Side-chain changes in a minibinder against an AFP-like domain-containing protein

The target is an AFP-like domain-containing protein from Azoarcus taiwanensis.

Target sequence: MLGHTDKTPTPAELEVRIAARRSLTIARDIPSGHTLTRADLCLMRPGDGLPPVMLDQIIGRTVRHDMSPGDTLKAEDLV

Starting minibinder, 90 residues: HPSEKGKKLILEILEEDLKMYKEFRKEGQSITKLSLKQQKEFIKYLGKLVGISDEELGIDDYDEDDLDDDELYDIIIKIIEKMIKKIKNQ

This is the structural model for those sequences.
Amino acid sequence: MLGHTDKTPTPAELEVRIAARRSLTIARDIPSGHTLTRADLCLMRPGDGLPPVMLDQIIGRTVRHDMSPGDTLKAEDLV
Amino acid sequence: HPSEKGKKLILEILEEDLKMYKEFRKEGQSITKLSLKQQKEFIKYLGKLVGISDEELGIDDYDEDDLDDDELYDIIIKIIEKMIKKIKNQ
């Protein structure tokens, strides 16, 4: 077995890092056409939605359909 | 027993979760019961990786009904802090 793995994650470490990822998530019921505020958003797992670093870009955007708490926010959900 | 590298990764993730919730609370960000539920499930997942049982964590002892935002933050922060302490004391 070659090398130390302290710079390269093992498959098990990678699985934990993926499981730990968060994404922008809807925090409350949002009707179609609503303009998102900070109060409408949270960061939750899974990390299958828009990355948290986009939060400031997302505030003020408009959703194209009804959304529910726990829905991860994706680009196609925005007008 | 998990490796020290594995423990350090899990502590890093938990410390980041803790920082995030403290900052959100300070900012007055809303929190939901779903946030607490998902954090509990993630803590249970991590507990299995480091050999800390659900009973040892005591996370199922919290009544989630009719909690306001401050109560939800109190519980979620307490659960994360308890997990960090348990890992550090292994």
């Amino acid at each position: 077995m070659l090398g130390h793995t302290d710079k390269t994650p093992t498959p098990a470490e990678l699985e934990v890092r993926i499981a730990a990822r968060r994404s922008l998530t809807i925090a409350r019921d949002i009707p179609s056409g609503h303009t998102l505020t900070r109060a409408d958003l949270c960061l939750m797992r899974p990390g299958d939605g828009l990355p948290p670093v986009m939060l400031d870009q997302i505030i003020g955007r408009t959703v194209r359909h009804d959304m529910s708490p726990g829905d991860t926010l994706k680009a196609e959900d925005l007008v | 027993h998990p490796s020290e590298k594995g423990k350090k990764l899990i502590l890093e993730i938990l410390e980041e979760d803790l920082k995030m919730y403290k900052e959100f609370r300070k900012e007055g960000q809303s929190i939901t019961k779903l946030s607490l539920k998902q954090q509990k499930e993630f803590i249970k997942y991590l507990g299995k990786l480091v050999g800390i049982s659900d009973e040892e964590l005591g996370i199922d002892d919290y009544d989630e009904d009719d909690l306001d935002d401050d109560e939800l933050y109190d519980i979620i922060i307490k659960i994360i802090e308890k997990m960090i302490k348990k890992i550090k004391n292994q």

All structures and outcomes described here are computed predictions, not measurements.

For the L9G mutant, we would expect weaker binding than for the starting design, which is the initial parent. In the binder's first helix, L9 rests against the target's helical residues E13, V16 and R17. Glycine makes no lasting contact, although binder I13 now reaches R17. Removing a nonpolar side chain probably leaves this patch poorly covered, and glycine also tends to loosen helices.

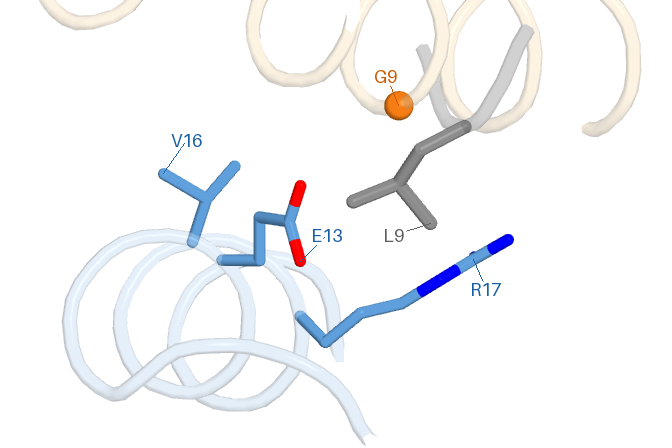
L9G beside target E13, V16 and R17, with the old side chain in gray, the new one in orange and target residues in blue. Only one of the repeated predictions is pictured each time, with dashes for its possible hydrogen bonds; a bond that most other predictions lack is treated as absent in the text.

With Q39W, predicted binding comes out far weaker than the parent's. Q39, in the binder's second helix, hydrogen-bonds to target R22, whereas tryptophan finds no stable partner. Binder L34 and Q38 also lose their hold on target M44, suggesting that the bulky ring unsettles this whole stretch of the interface.

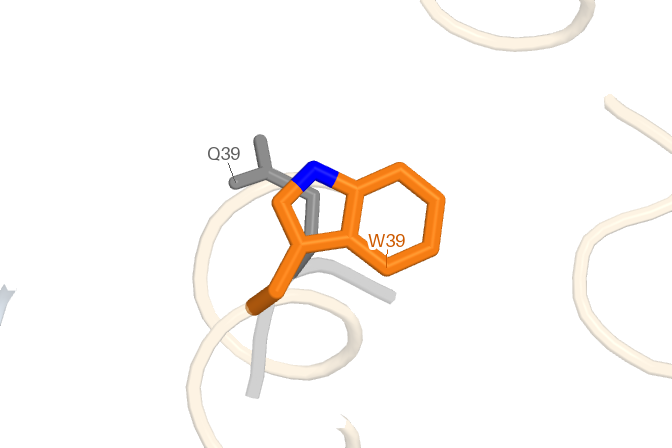
Q39W, with the old binder laid onto the new pose and no target residue near enough to be drawn.

The next mutation, M20W, appears in the model to impair binding. Methionine in the first helix lies against target R22, while tryptophan gives up that contact and only grazes target L43. A flexible, unbranched chain may fit beside the arginine more easily than a rigid double ring.

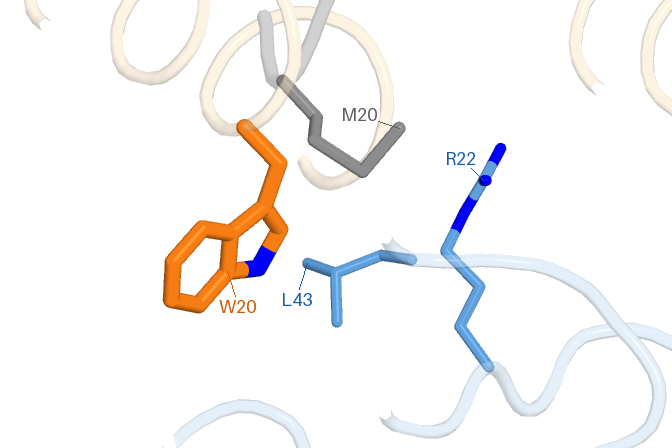
M20W with target R22 and L43.

The prediction for L9F is that binding goes down. Phenylalanine meets target E13, V16 and R17 just as leucine does, but the salt bridge from binder K5 to E13 disappears, perhaps disturbed by the larger ring. Since glycine also does poorly, the position seems to suit an intermediate size.

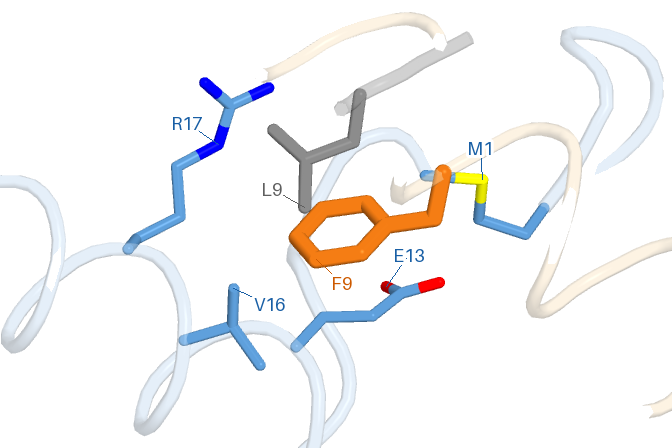
L9F with target M1, E13, V16 and R17.

Under G6L, binding to the target is predicted to be better. G6, early in the first helix, has no persistent contact, whereas leucine settles against target A12 and E13. Binder K5 also gains a hydrogen bond to the backbone of target T8. Leucine probably covers nonpolar surface that was left open, and it may steady the helix too. This mutant becomes the parent.

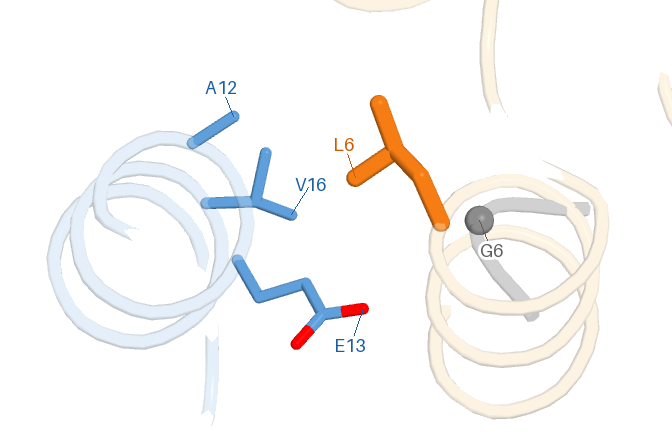
G6L with target A12, E13 and V16.

When Q38N is modeled on this new parent, the complex is stabilized. Glutamine in the second helix lies along target M44 and R45. Asparagine keeps that packing and adds a hydrogen bond to the R45 backbone, so shortening the chain by one carbon seems to place the amide better. The mutation is kept, and the parent is now G6L/Q38N.

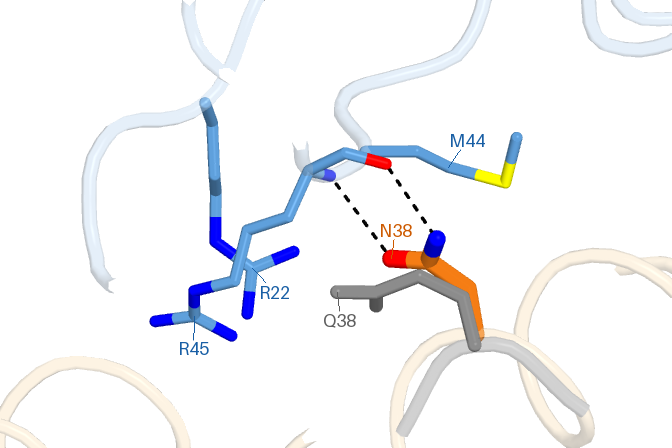
Q38N with target R22, M44 and R45.

We would expect the M20Y mutant to bind more weakly than the parent. In this background binder M20 touches both R22 and L43 of the target, and so does tyrosine. However, the neighboring binder residue Y21 loses its hydrogen bond to R22, possibly because the added ring alters how the arginine sits.

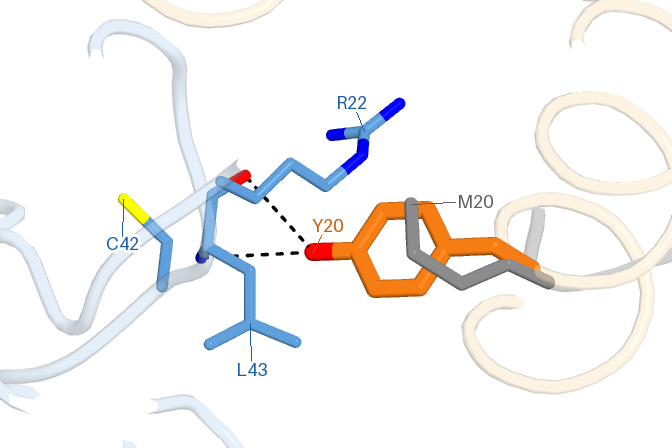
M20Y with target R22, C42 and L43.

With L36F, computed binding comes out about equal to the parent's. Neither side chain at this second-helix position engages the target consistently. Elsewhere, binder S35 gains contact with target M44 and binder Q39 a hydrogen bond to target R45, while binder M20 leaves target L43 and Y21 loses its bond to R22. These shifts may offset one another, and the parent is retained.

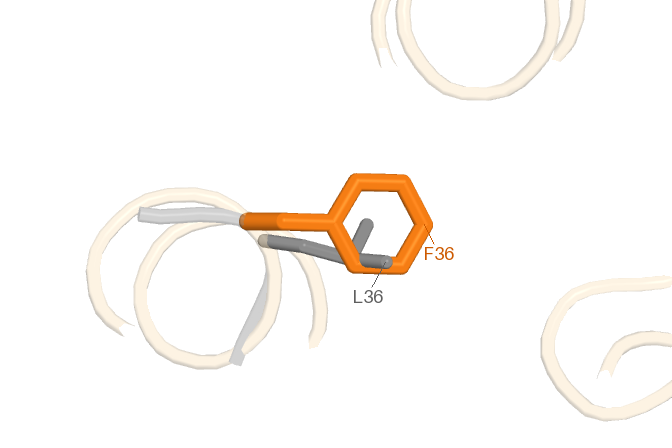
L36F, with no target residue close enough to be shown.

Modeling L6I appears to leave binding unaffected. Isoleucine covers target A12 and E13 as leucine does, although binder K5 loses a hydrogen bond that it makes in the parent to the backbone of target D6. The site apparently accepts either aliphatic shape, and leucine stays.

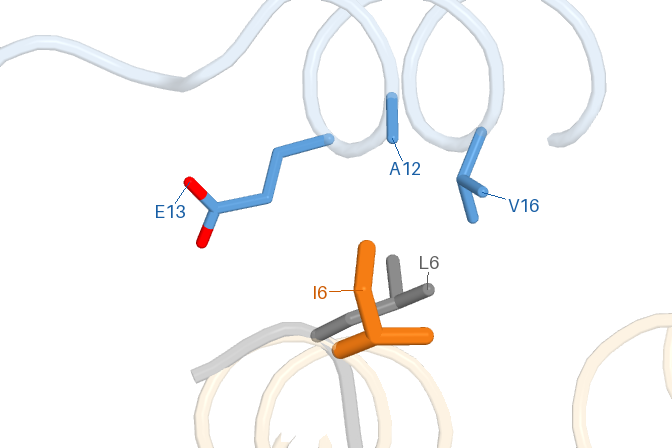
L6I with target A12, E13 and V16.

For K8N, predicted binding is flat. Neither lysine nor asparagine at this first-helix position holds a contact with the target, so the lost positive charge seems to matter little. The mutation is not carried forward.

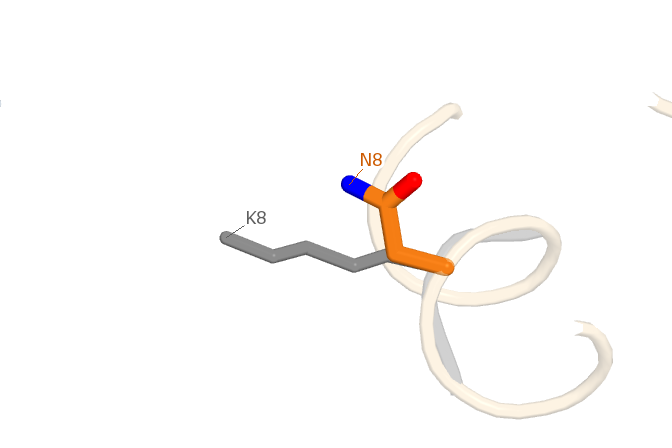
K8N, with no target residue within drawing distance.

Under M20Q, modeled binding is worse. Glutamine replaces methionine's packing against target R22 and L43 with a hydrogen bond to R22, but binder Y21 and Q39 both lose their own bonds to that arginine. Binder Q29 leaves target R38 and bonds to the backbone of target L41, binder S30 bonds to the backbone of target A39, and binder T32 meets target A27. The new contacts apparently do not make up for the old arrangement around R22.

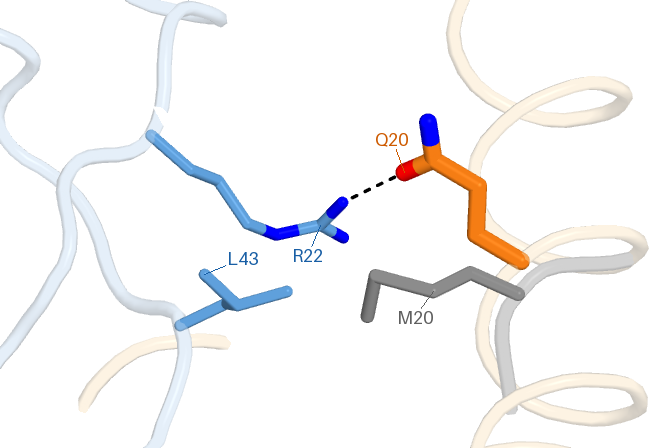
M20Q with target R22 and L43.

When F42A is modeled, the complex is greatly destabilized. In the parent, this second-helix phenylalanine sits against target A19, A20 and R45, where the small alanines leave room for a ring and the arginine offers a long flank. The mutant yields no reliable bound arrangement, so its contacts cannot be described. F42 probably serves as an anchor that a methyl group cannot replace.

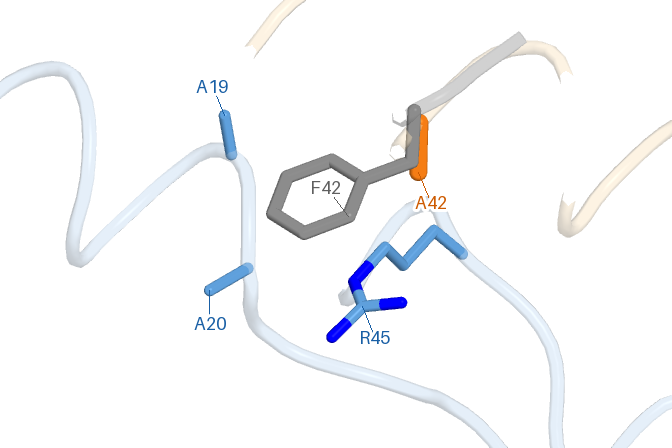
F42A laid onto the parent's pose, with target A19, A20 and R45.

For the F24E mutant, we would expect binding on par with the parent's. F24, in the first helix, leans on target L43, while glutamate only brushes L43 and target R38. The ring's contact thus seems dispensable, although a weak attraction between glutamate and arginine could mask a small loss. The parent keeps F24.

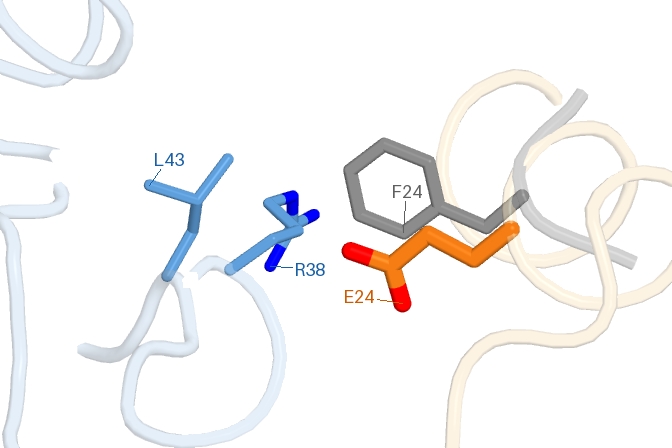
F24E with target R38 and L43.

With L34R, predicted binding comes out weaker than the parent's. L34, in the second helix, nestles against target M44 and P69. Arginine keeps those contacts and extends to target G70, and binder Q39 gains a hydrogen bond to target R45. However, binder M20 and F24 come away from target L43, and binder Q29 from target R38. A long, charged chain on this nonpolar patch may shift the binder enough to loosen its neighbors.

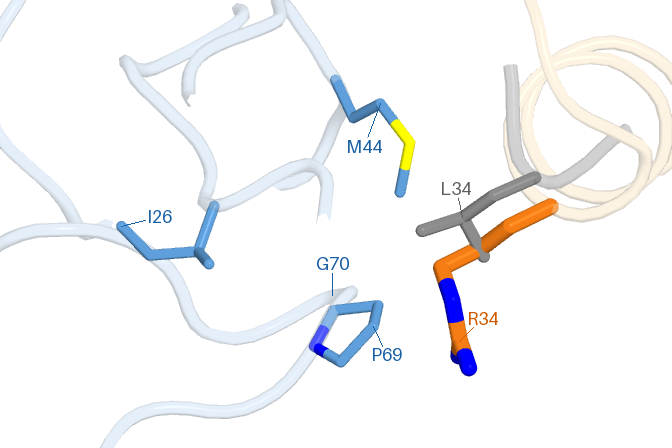
L34R with target I26, M44, P69 and G70.

M20W, modeled this time on the G6L/Q38N parent, again appears to impair binding. Here tryptophan retains methionine's contacts with target R22 and L43 and also reaches target P52, but binder Y21 loses its hydrogen bond to R22 and binder Q29 parts from target R38. As with tyrosine and glutamine, the cost may lie in disturbing the fit around R22.

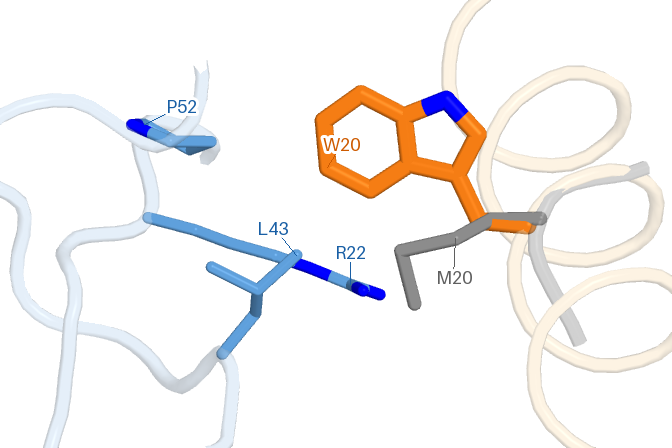
M20W with target R22, L43 and P52.

The prediction for L34A is that binding goes down. Alanine loses leucine's contact with target P69 and scarcely reaches target M44. Binder Y21, F24 and Q29 also lose their contacts with target R22, L43 and R38 respectively, while binder K5 gains packing against target D6. Together with the arginine result, this suggests that a medium-sized nonpolar residue here keeps the surrounding interface seated.

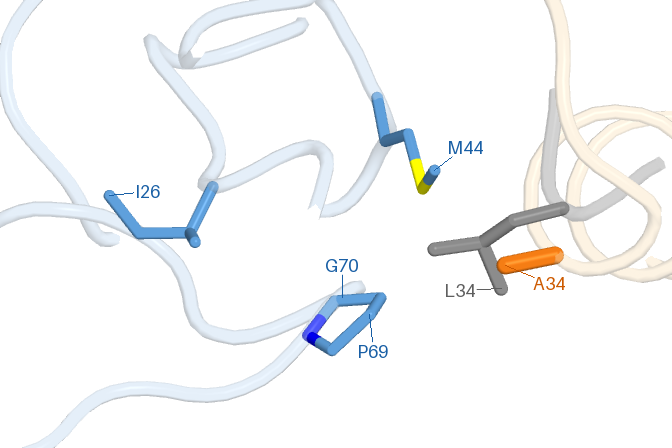
L34A with target I26, M44, P69 and G70.

Under L49Q, binding is predicted to be unaffected. Both leucine and glutamine at this second-helix position make only glancing contact with target V16, so a polar group probably costs little here. The parent is unchanged.

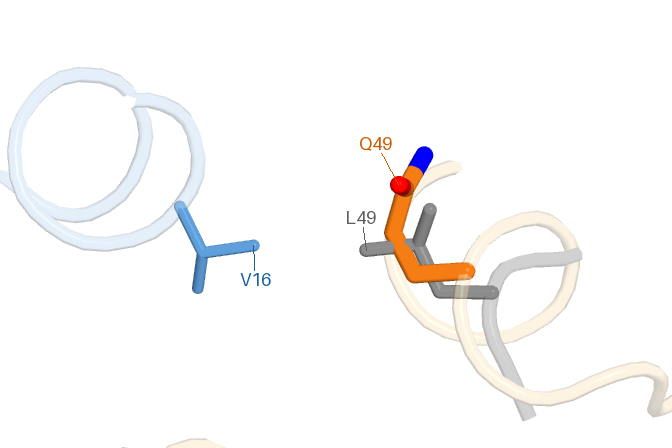
L49Q with target V16.

The best design overall is G6L/Q38N. It is predicted to bind far better than the starting design, with a confidently modeled interface, and each of its mutations improves the prediction when introduced singly onto its parent.

Final sequence: HPSEKLKKLILEILEEDLKMYKEFRKEGQSITKLSLKNQKEFIKYLGKLVGISDEELGIDDYDEDDLDDDELYDIIIKIIEKMIKKIKNQ

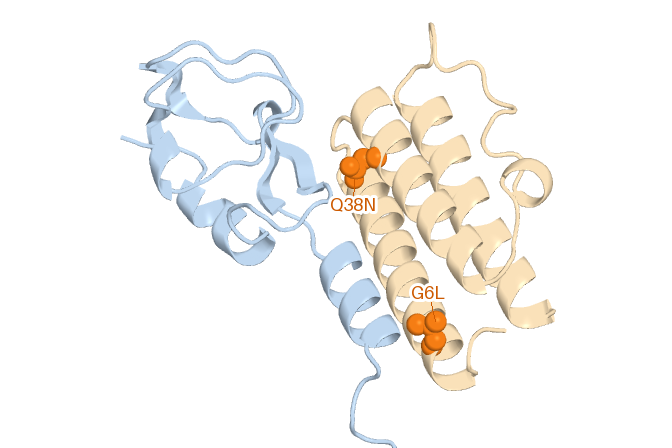
The final complex, with the target in pale blue, the binder in pale orange and the side chains from G6L and Q38N as orange spheres.

Along the target helix running from A12 to A20, the predictions favor nonpolar side chains of well-matched size. Binder position 6 does better with leucine or isoleucine than with glycine, and position 9 prefers leucine to either glycine or phenylalanine. The ring of binder F42, against target A19, A20 and R45, appears to be an anchor. Binder I13 and Y45 also cover this helix and K5 pairs with target E13, though these positions are not varied here.

Around target R22 and R45, the models favor precisely placed polar groups: asparagine at binder position 38 for the R45 backbone, and glutamine at 39 for R22. Binder D17 forms salt bridges with both arginines and Y21 hydrogen-bonds to R22, although neither is tested by mutation. The nearby nonpolar surface is best served, among the residues tried, by methionine at binder position 20 against target R22 and L43, and by leucine at 34 against target M44 and P69.

Binder positions 8, 24, 36 and 49 tolerate the substitutions tried. The predictions argue most strongly against cutting F42 down to alanine or placing tryptophan at 39, and also against aromatic rings at 9 or 20, glutamine at 20, very small residues at 9 or 34, and arginine at 34. A new contact is favored only where the surrounding ones survive it.